Designing a minibinder against a DUF6036 protein

The target is a DUF6036 domain-containing protein from the Bacteroidota/Chlorobiota group, possibly just one domain of it.

Target sequence: MILHQDFKELLELLDKNQVEYLIVGAFALGFYGNPRTTGDIDIWINISKENARQMVKTFEEFGISSLGYSEKDFMDKDVVVQIGVVPVRIDILTGISGVEFNEAYKNREEKTINEVTLKYLSREDFIKNKLASGRKKDLADIETILTTRDKK

The starting binder, a helical design of 65 residues: SELERIIEVIEPIIRALNDILFVLVRKRKREGSLSEEEQRMFDVLLKIYEELKAIKKELEEIAKQ

The predicted pose of the binder on its target:
Amino acid sequence: MILHQDFKELLELLDKNQVEYLIVGAFALGFYGNPRTTGDIDIWINISKENARQMVKTFEEFGISSLGYSEKDFMDKDVVVQIGVVPVRIDILTGISGVEFNEAYKNREEKTINEVTLKYLSREDFIKNKLASGRKKDLADIETILTTRDKK
Amino acid sequence: SELERIIEVIEPIIRALNDILFVLVRKRKREGSLSEEEQRMFDVLLKIYEELKAIKKELEEIAKQ
């Protein structure tokens, strides 16, 4: 898997600033099976004052502070901050269905790609999330993760 | 309501401005600068973006009442 340079830079900054995050969604499914071409990344972050401050700092270093993000944008439950455009679309989430952040973070998987360590939702928590969502495409994603082997 | 309809018209415009501004910001970061034309475009679009976001926020507050 090759990371778009903007995704690589964002992920490096998240780590540098010690943001607690997990990659979820279609990008995360790519770690478990046949990755689809995607121009977006979904990043689930923990809700805390410290993490929100670190997110604002990350966005400043990423160069998008002029687009007007504050700590408040990362503190509310069930928030989605959407930035960018294909092939670099970034969604920052403060919640997903069926899974609690602190437990998912303890169970997280990590993989190094292009010298960046990526933190992503575990296989089990991915299945929990998709079952809780209950959409038809989510059931297909479960089938993919259950019937394919991880690729390195 | 008419307020909700106005917000629905403004939202895609804010999104389009965000998209263009993001591309310009990432280009500036990657290349060190923008051309004079690109910088002027950035300054104008950023001002419109900030004003529309502020207007949207005010309309949303009115709609809550």
């Amino acid at each position: 898997m090759i990371l778009h340079q903007d995704f690589k830079e964002l992920l490096e900054l998240l780590d540098k600033n010690q943001v607690e995050y997990l990659i979820v969604g279609a990008f995360a499914l790519g770690f478990y099976g046949n990755p689809r071409t995607t121009g977006d990344i979904d990043i689930w972050i923990n809700i805390s004052k410290e993490n929100a401050r670190q997110m604002v700092k990350t966005f400043e270093e990423f160069g998008i502070s002029s687009l007007g993000y504050s700590e408040k944008d990362f503190m509310d439950k069930d928030v989605v901050v959407q930035i960018g455009v294909v092939p670099v679309r970034i969604d920052i989430l403060t919640g997903i269905s069926g899974v609690e952040f602190n437990e998912a973070y303890k169970n997280r998987e990590e993989k190094t790609i292009n010298e960046v360590t990526l933190k992503y939702l575990s296989r089990e928590d991915f299945i929990k999330n998709k079952l809780a969502s209950g959409r038809k495409k989510d059931l297909a994603d479960i089938e993919t993760i259950l019937t394919t082997r991880d690729k390195k | 309501s008419e307020l909700e309809r106005i917000i629905e018209v403004i939202e895609p415009i804010i999104r389009a401005l965000n998209d263009i501004l993001f591309v310009l910001v990432r280009k500036r970061k990657r290349e060190g600068s923008l051309s004079e034309e690109e910088q002027r475009m950035f300054d104008v679009l950023l001002k419109i973006y900030e004003e529309l976001k502020a207007i949207k926020k005010e309309l949303e507050e009115i709609a809550k009442q």

The target's site combines hydrophobic residues (F62, I64, L67, I83, V85), the acidic D6 and E9, and exposed backbone around S66 to G68. All structures and binding effects here are computed estimates, untested by experiment.

Each design is built on and compared with the reference, the best design so far. Substitutions are always in the binder, and target residues are labelled as such.

1. Problem: Which direction does predicted binding move with F22Y/K53R? Solution: Upward. In the first helix, Y22 keeps an aromatic ring against target F62, I64 and G84, now also meets target L67 and I83, and adds a hydrogen bond to target D6. In the second helix, R53 extends lysine's backbone hydrogen bonding from target L67 to G68 as well. Either could account for the gain. Both enter the reference.

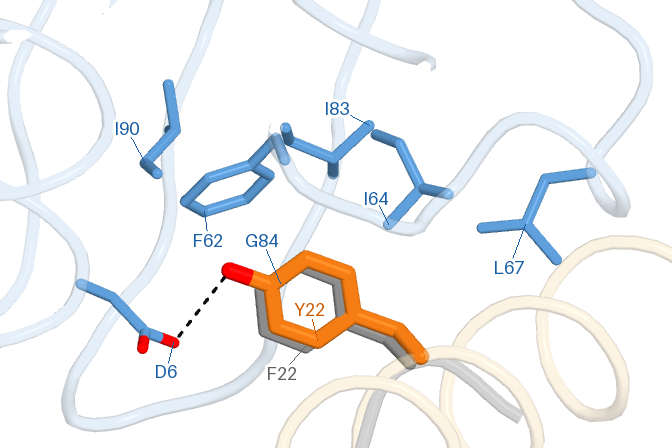
F22Y beside target D6, F62, I64, L67 and I83, with the old side chain gray, the new one orange and target residues blue. In every panel, a dashed line is a polar contact in that particular model; a bond that most other predictions lack is treated as absent in the text.

2. Problem: Rate R26K/R53S as a modification to the binder's predicted binding. Solution: Very harmful, most likely. In the first helix, R26 forms salt bridges with target D6 and E9, whereas lysine keeps only E9. Serine at 53 loses the backbone bonds to target L67 and G68. Arginine's long reach and broad hydrogen-bonding tip may matter at either position. The reference stays.

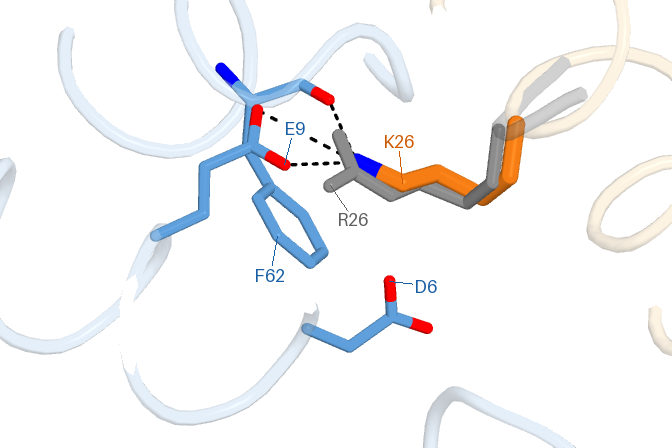
R26K with target D6, E9 and F62.

3. Problem: Does Y22R/V23P make this a better binder in the model? Solution: No, a far worse one. No reliable bound arrangement emerges, so explanations are inferences. Arginine brings charge to the hydrophobic patch that Y22 covers, while proline replaces a valine resting on target V85 and probably distorts the first helix. Neither is kept.

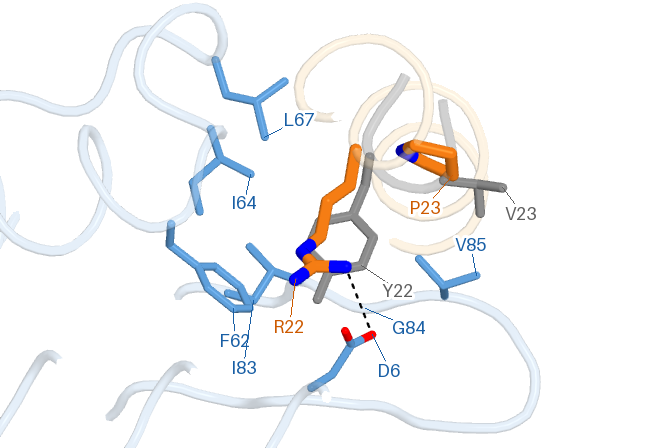
Y22R/V23P with target F62, I64, L67 and V85.

4. Problem: Which way is binding expected to move with Y22M/R26N/L46I? Solution: Sharply downward. The model cannot place this binder with confidence. Methionine lacks the ring and hydroxyl of Y22, asparagine cannot make the salt bridges of R26, and isoleucine reshapes the second helix's contact with target S66. Their separate costs are unknown, and all are discarded.

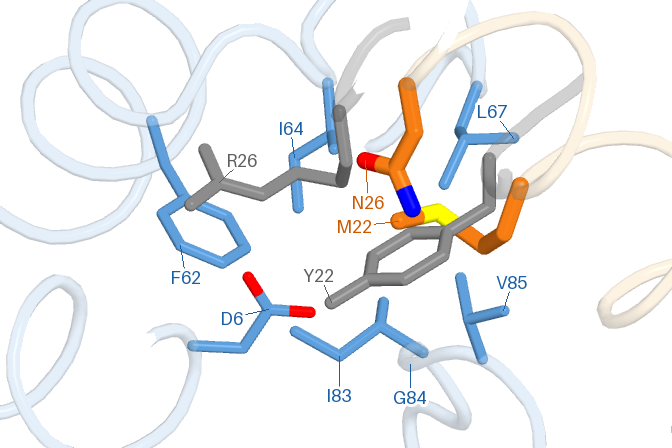
Y22M/R26N with target D6, F62, I64 and L67.

5. Problem: Rate the predicted effect of R30M/R53M on binding. Solution: Harmful, most likely. R30, in the first helix, trades a salt bridge with target D6 for packing on target Q5. M53 makes no lasting contact where arginine bonded to the target backbone. Methionine is long but lacks charge and side-chain hydrogen-bond donors, which plausibly explains the decline. The reference is unchanged.

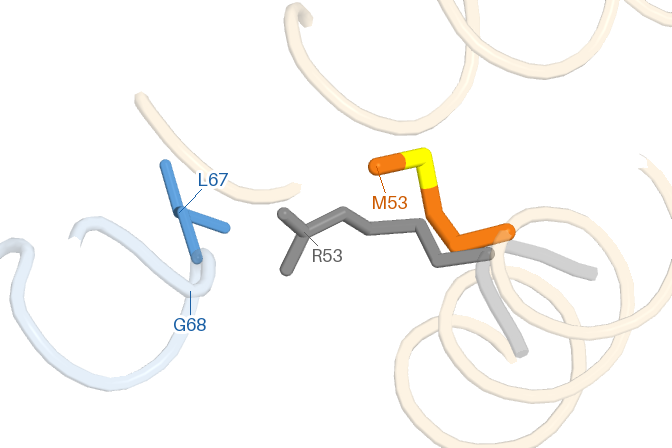
R53M with target L67 and G68.

6. Problem: Is R15K/Y22N predicted to make a better binder? Solution: No, a much worse one. Its placement on the target is uncertain. Lysine replaces an arginine in the first helix that bonds to the backbone of target Q82. Small, polar asparagine seems a poor cover for the hydrophobic surface beneath Y22. Both are dropped.

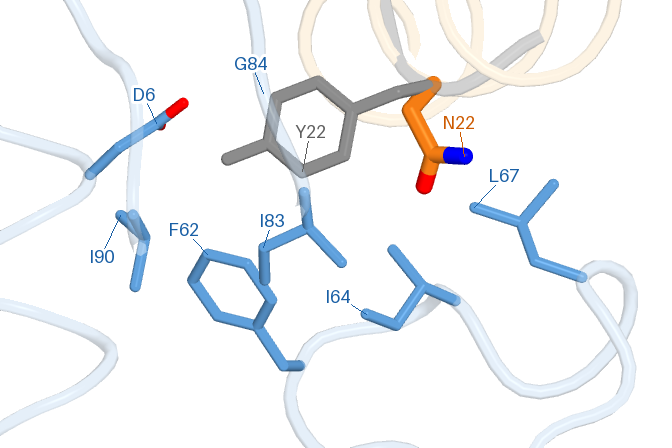
Y22N laid onto the earlier design's pose, with target D6, F62, I64 and L67.

7. Problem: Where does modelled binding go with D19K/V25H/R53S? Solution: Steeply downward. In the first helix, K19 still rests on target V85, and H25 adds hydrogen bonds to target G63 and S66 where valine only packed. However, S53 loses its hold on the target, binder R15 loses its bond to target Q82, and binder Y22 leaves target L67. The new bonds apparently cannot compensate, so the reference stands.

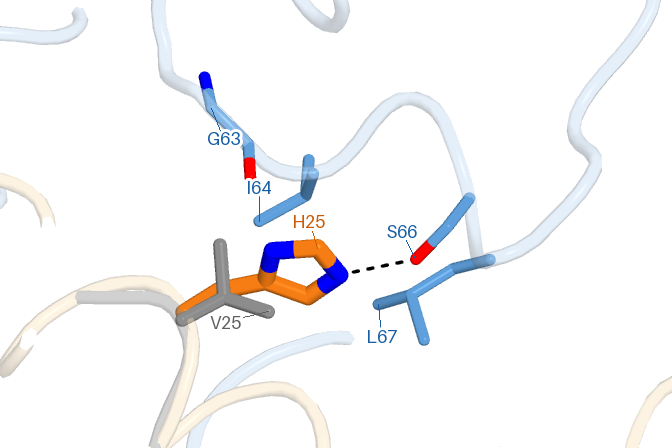
V25H with target G63, I64, S66 and L67.

8. Problem: Rate L21I/V23S/R53Y for its expected effect on binding. Solution: Neutral, most likely. I21 packs on target L67 as leucine did, while S23 only grazes target V85. Y53 gives up arginine's backbone bonds and brushes target L67, G68, Y69 and D73. Those bonds therefore seem dispensable in this combination, though the contacts do not show why. Nothing is carried forward.

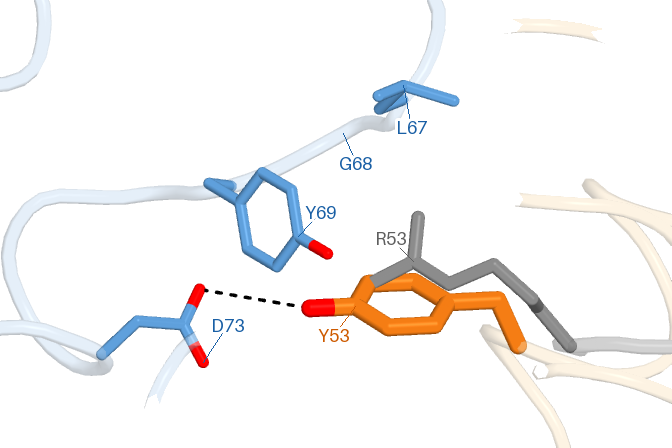
R53Y with target L67, G68, Y69 and D73.

9. Problem: Does L46H/E50A give a better binder, by prediction? Solution: Yes, it does. Both positions lie in the second helix. Leucine simply packs on target S66, whereas histidine also hydrogen-bonds to its backbone, a plausible fit for this polar spot. Position 50 has no persistent target contact either way, although an indirect contribution remains possible. This design becomes the reference.

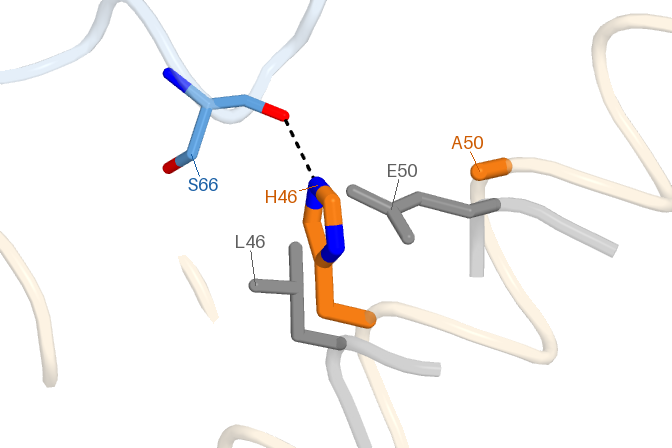
L46H/E50A with target S66.

10. Problem: In which direction does V25L/K29V/E36P shift predicted binding? Solution: Upward. V25 packs on target I64, and the longer leucine also reaches target S66 and L67. V29 gives up lysine's bond to the backbone of target E61 and only skims target F62 and G63. Position 36, early in the second helix, stays off the target. Fuller packing at 25 is a likely but unisolated cause. All three join the reference.

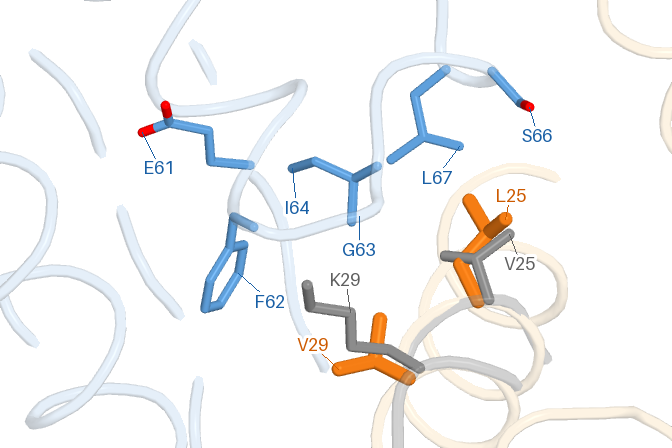
V25L/K29V with target E61, F62, G63, I64, S66 and L67.

11. Problem: Rate R15M/Y22F/L25A as a change to modelled binding. Solution: Harmful, most likely. M15 packs on target Q82 without arginine's hydrogen bond. F22 remains well packed, even reaching target V88 and I90, but cannot bond to target D6. A25 hardly reaches the surface that leucine covered. Lost bonding and thinner packing may both contribute. The reference holds.

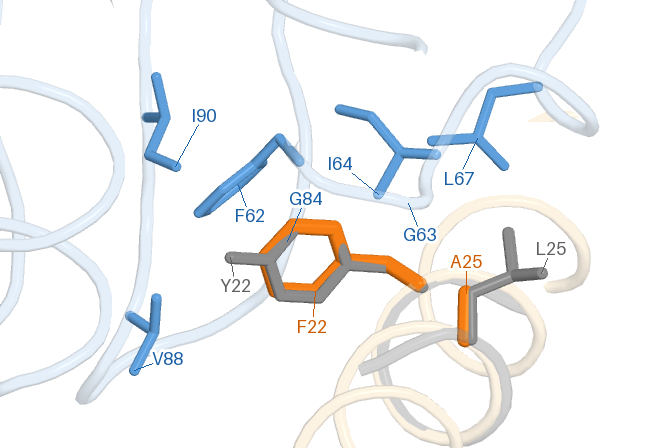
Y22F/L25A with target F62, I64, L67, V88 and I90.

12. Problem: Does R15Q/D19E/R53K improve the binder in the model? Solution: No, it is about the same. Q15 loses the bond to target Q82 but also removes a positive charge near target R89, effects that may cancel. E19 preserves aspartate's salt bridge with target R89, and K53 preserves the backbone bonds to target L67 and G68. The reference is retained.

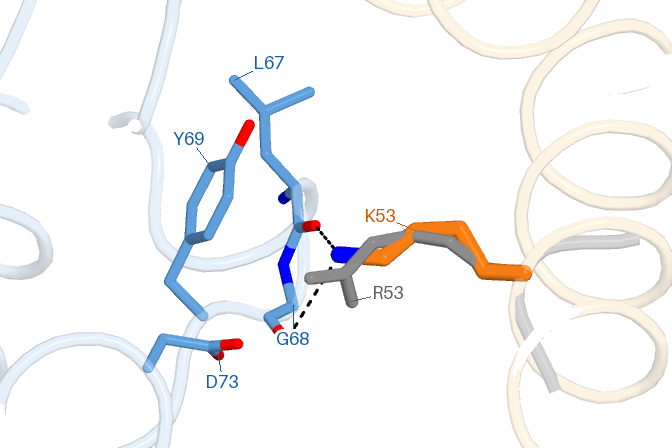
R53K with target L67, G68, Y69 and D73.

13. Problem: Which direction is binding predicted to take with Y22E/L25F/R53T? Solution: Far downward. The model finds no dependable complex. Glutamate would put negative charge on the hydrophobic patch near acidic target D6, phenylalanine may crowd the space leucine fills, and threonine is probably too short to replace the bonds of R53. None is adopted.

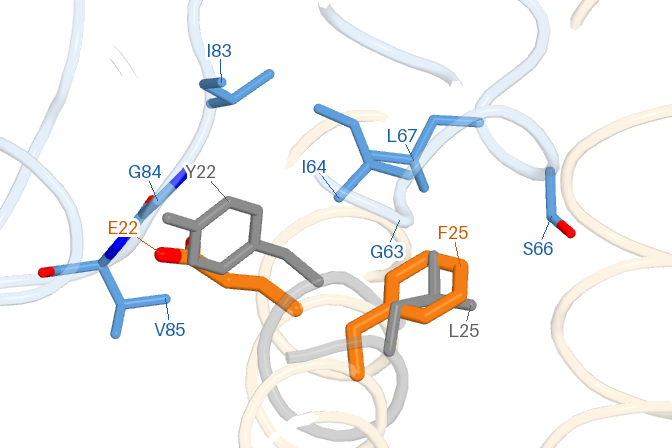
Y22E/L25F laid onto the earlier design's pose, with target I64, S66, L67 and I83.

14. Problem: Rate the computed effect of R15M/N18Q on binding. Solution: Neutral, most likely. M15 loses the bond to the backbone of target Q82. Q18, nearby in the first helix, gains one there while keeping asparagine's bond to target Y69. Since R15M is tolerated here, the decline in design 11 more likely reflects Y22F, L25A or both. The reference stays.

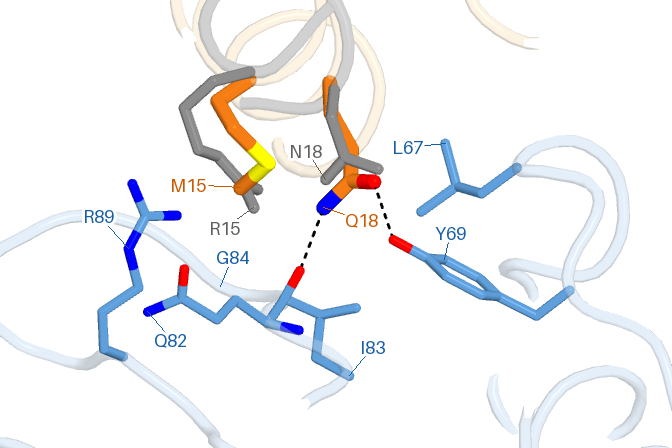
R15M/N18Q with target L67, Y69, Q82 and R89.

15. Problem: Is the binder expected to be better with Y22T/L25A/H46K? Solution: No, far worse. T22 touches only target G84, abandoning the hydrophobic patch and target D6. A25 makes just glancing contact, and K46 packs on target S66 without histidine's backbone bond. Shrinking both 22 and 25 probably hollows out the interface. These substitutions are set aside.

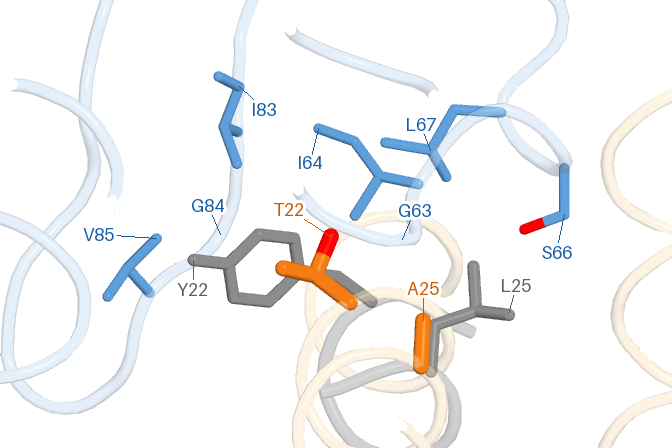
Y22T/L25A with target I64, L67, I83 and G84.

16. Problem: Which way does D19E/E37A move modelled binding? Solution: Nowhere; it stays roughly flat. Either acid at 19 packs on target V85 and pairs with target R89, suggesting that the extra length adds little. Position 37, in the second helix, has no stable target contact before or after. The reference is unchanged.

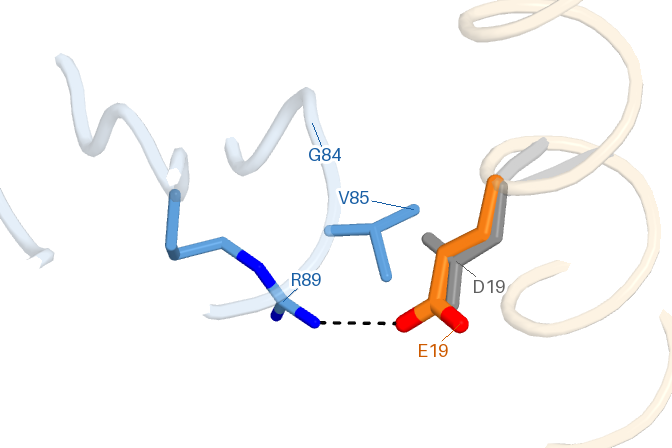
D19E with target G84, V85 and R89.

17. Problem: Rate E31Q/R40A as a modification to predicted binding. Solution: Neutral, most likely. Neither position 31 in the first helix nor 40 in the second engages the target steadily, with either side chain. That probably explains why removing their charges matters little. Neither substitution is kept.

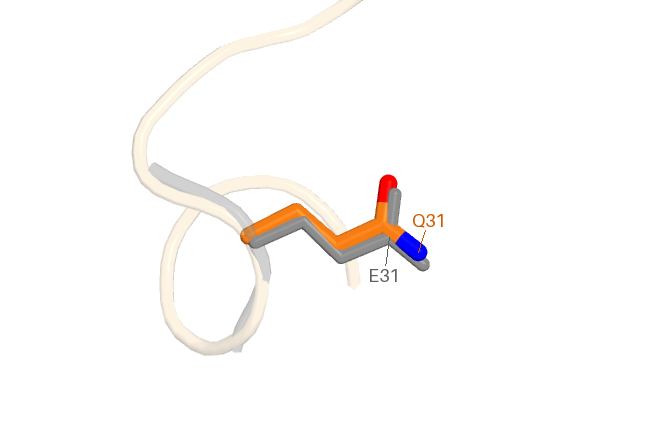
E31Q, with no target residue close enough to be drawn.

18. Problem: Does V9G/N18Q make a better binder in the model? Solution: No, it is much the same. Position 9 in the first helix stays clear of the target. Q18 again adds a bond to the backbone of target Q82, but binder Y22 loses contact with target L67, and binder L25 with target S66. Gains and losses may balance, and the reference remains.

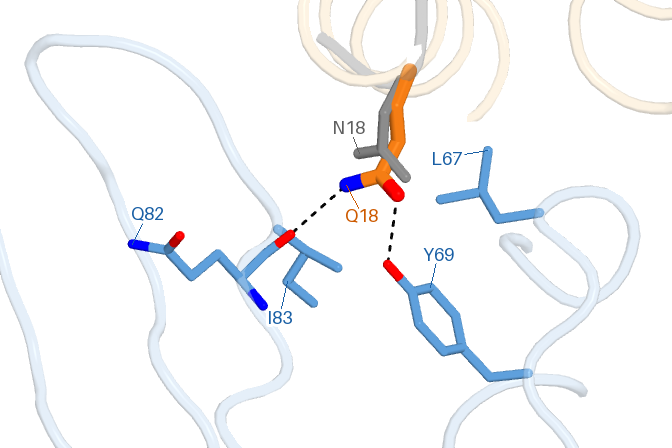
N18Q with target L67, Y69, Q82 and I83.

The best overall is design 10, which carries F22Y/V25L/K29V/E36P/L46H/E50A/K53R. It is predicted to bind far better than the start, with a confidently modelled interface.

Final sequence: SELERIIEVIEPIIRALNDILYVLLRKRVREGSLSPEEQRMFDVLHKIYAELRAIKKELEEIAKQ

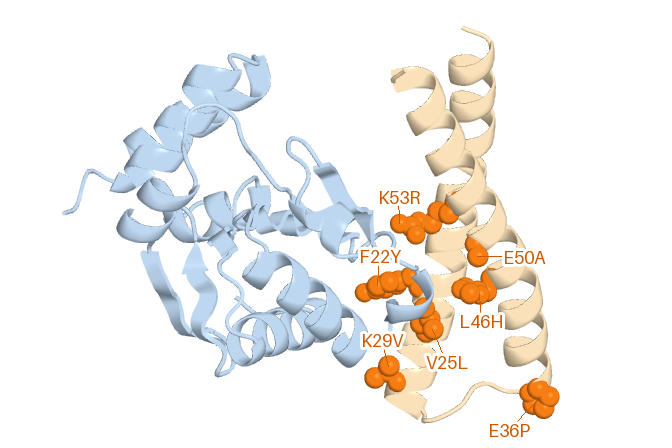
The final complex, with the target pale blue, the binder pale orange and side chains that differ from the start as orange spheres.

What does this target want from a binder? The predictions favor an aromatic residue at 22, preferably tyrosine, covering target F62, I64, L67 and I83 while bonding to target D6. Beside it they favor leucine at 25 for packing and arginine at 26 for target D6 and E9. On the second helix, they favor side chains that bond to the target backbone from S66 to G68: histidine at 46, the unvaried tyrosine at 49, and arginine or lysine at 53, where tyrosine is also tolerated in one combination. An acid at 19 suits target R89, an amide at 18 suits target Y69, and leucine or isoleucine at 21 suits target L67. Position 15 appears more permissive.

The predictions argue against non-aromatic residues at 22, alanine at 25, replacing R26, short side chains at 53 and proline in the middle of the contacting helix. Because every design combines substitutions, these preferences are inferred from patterns across designs.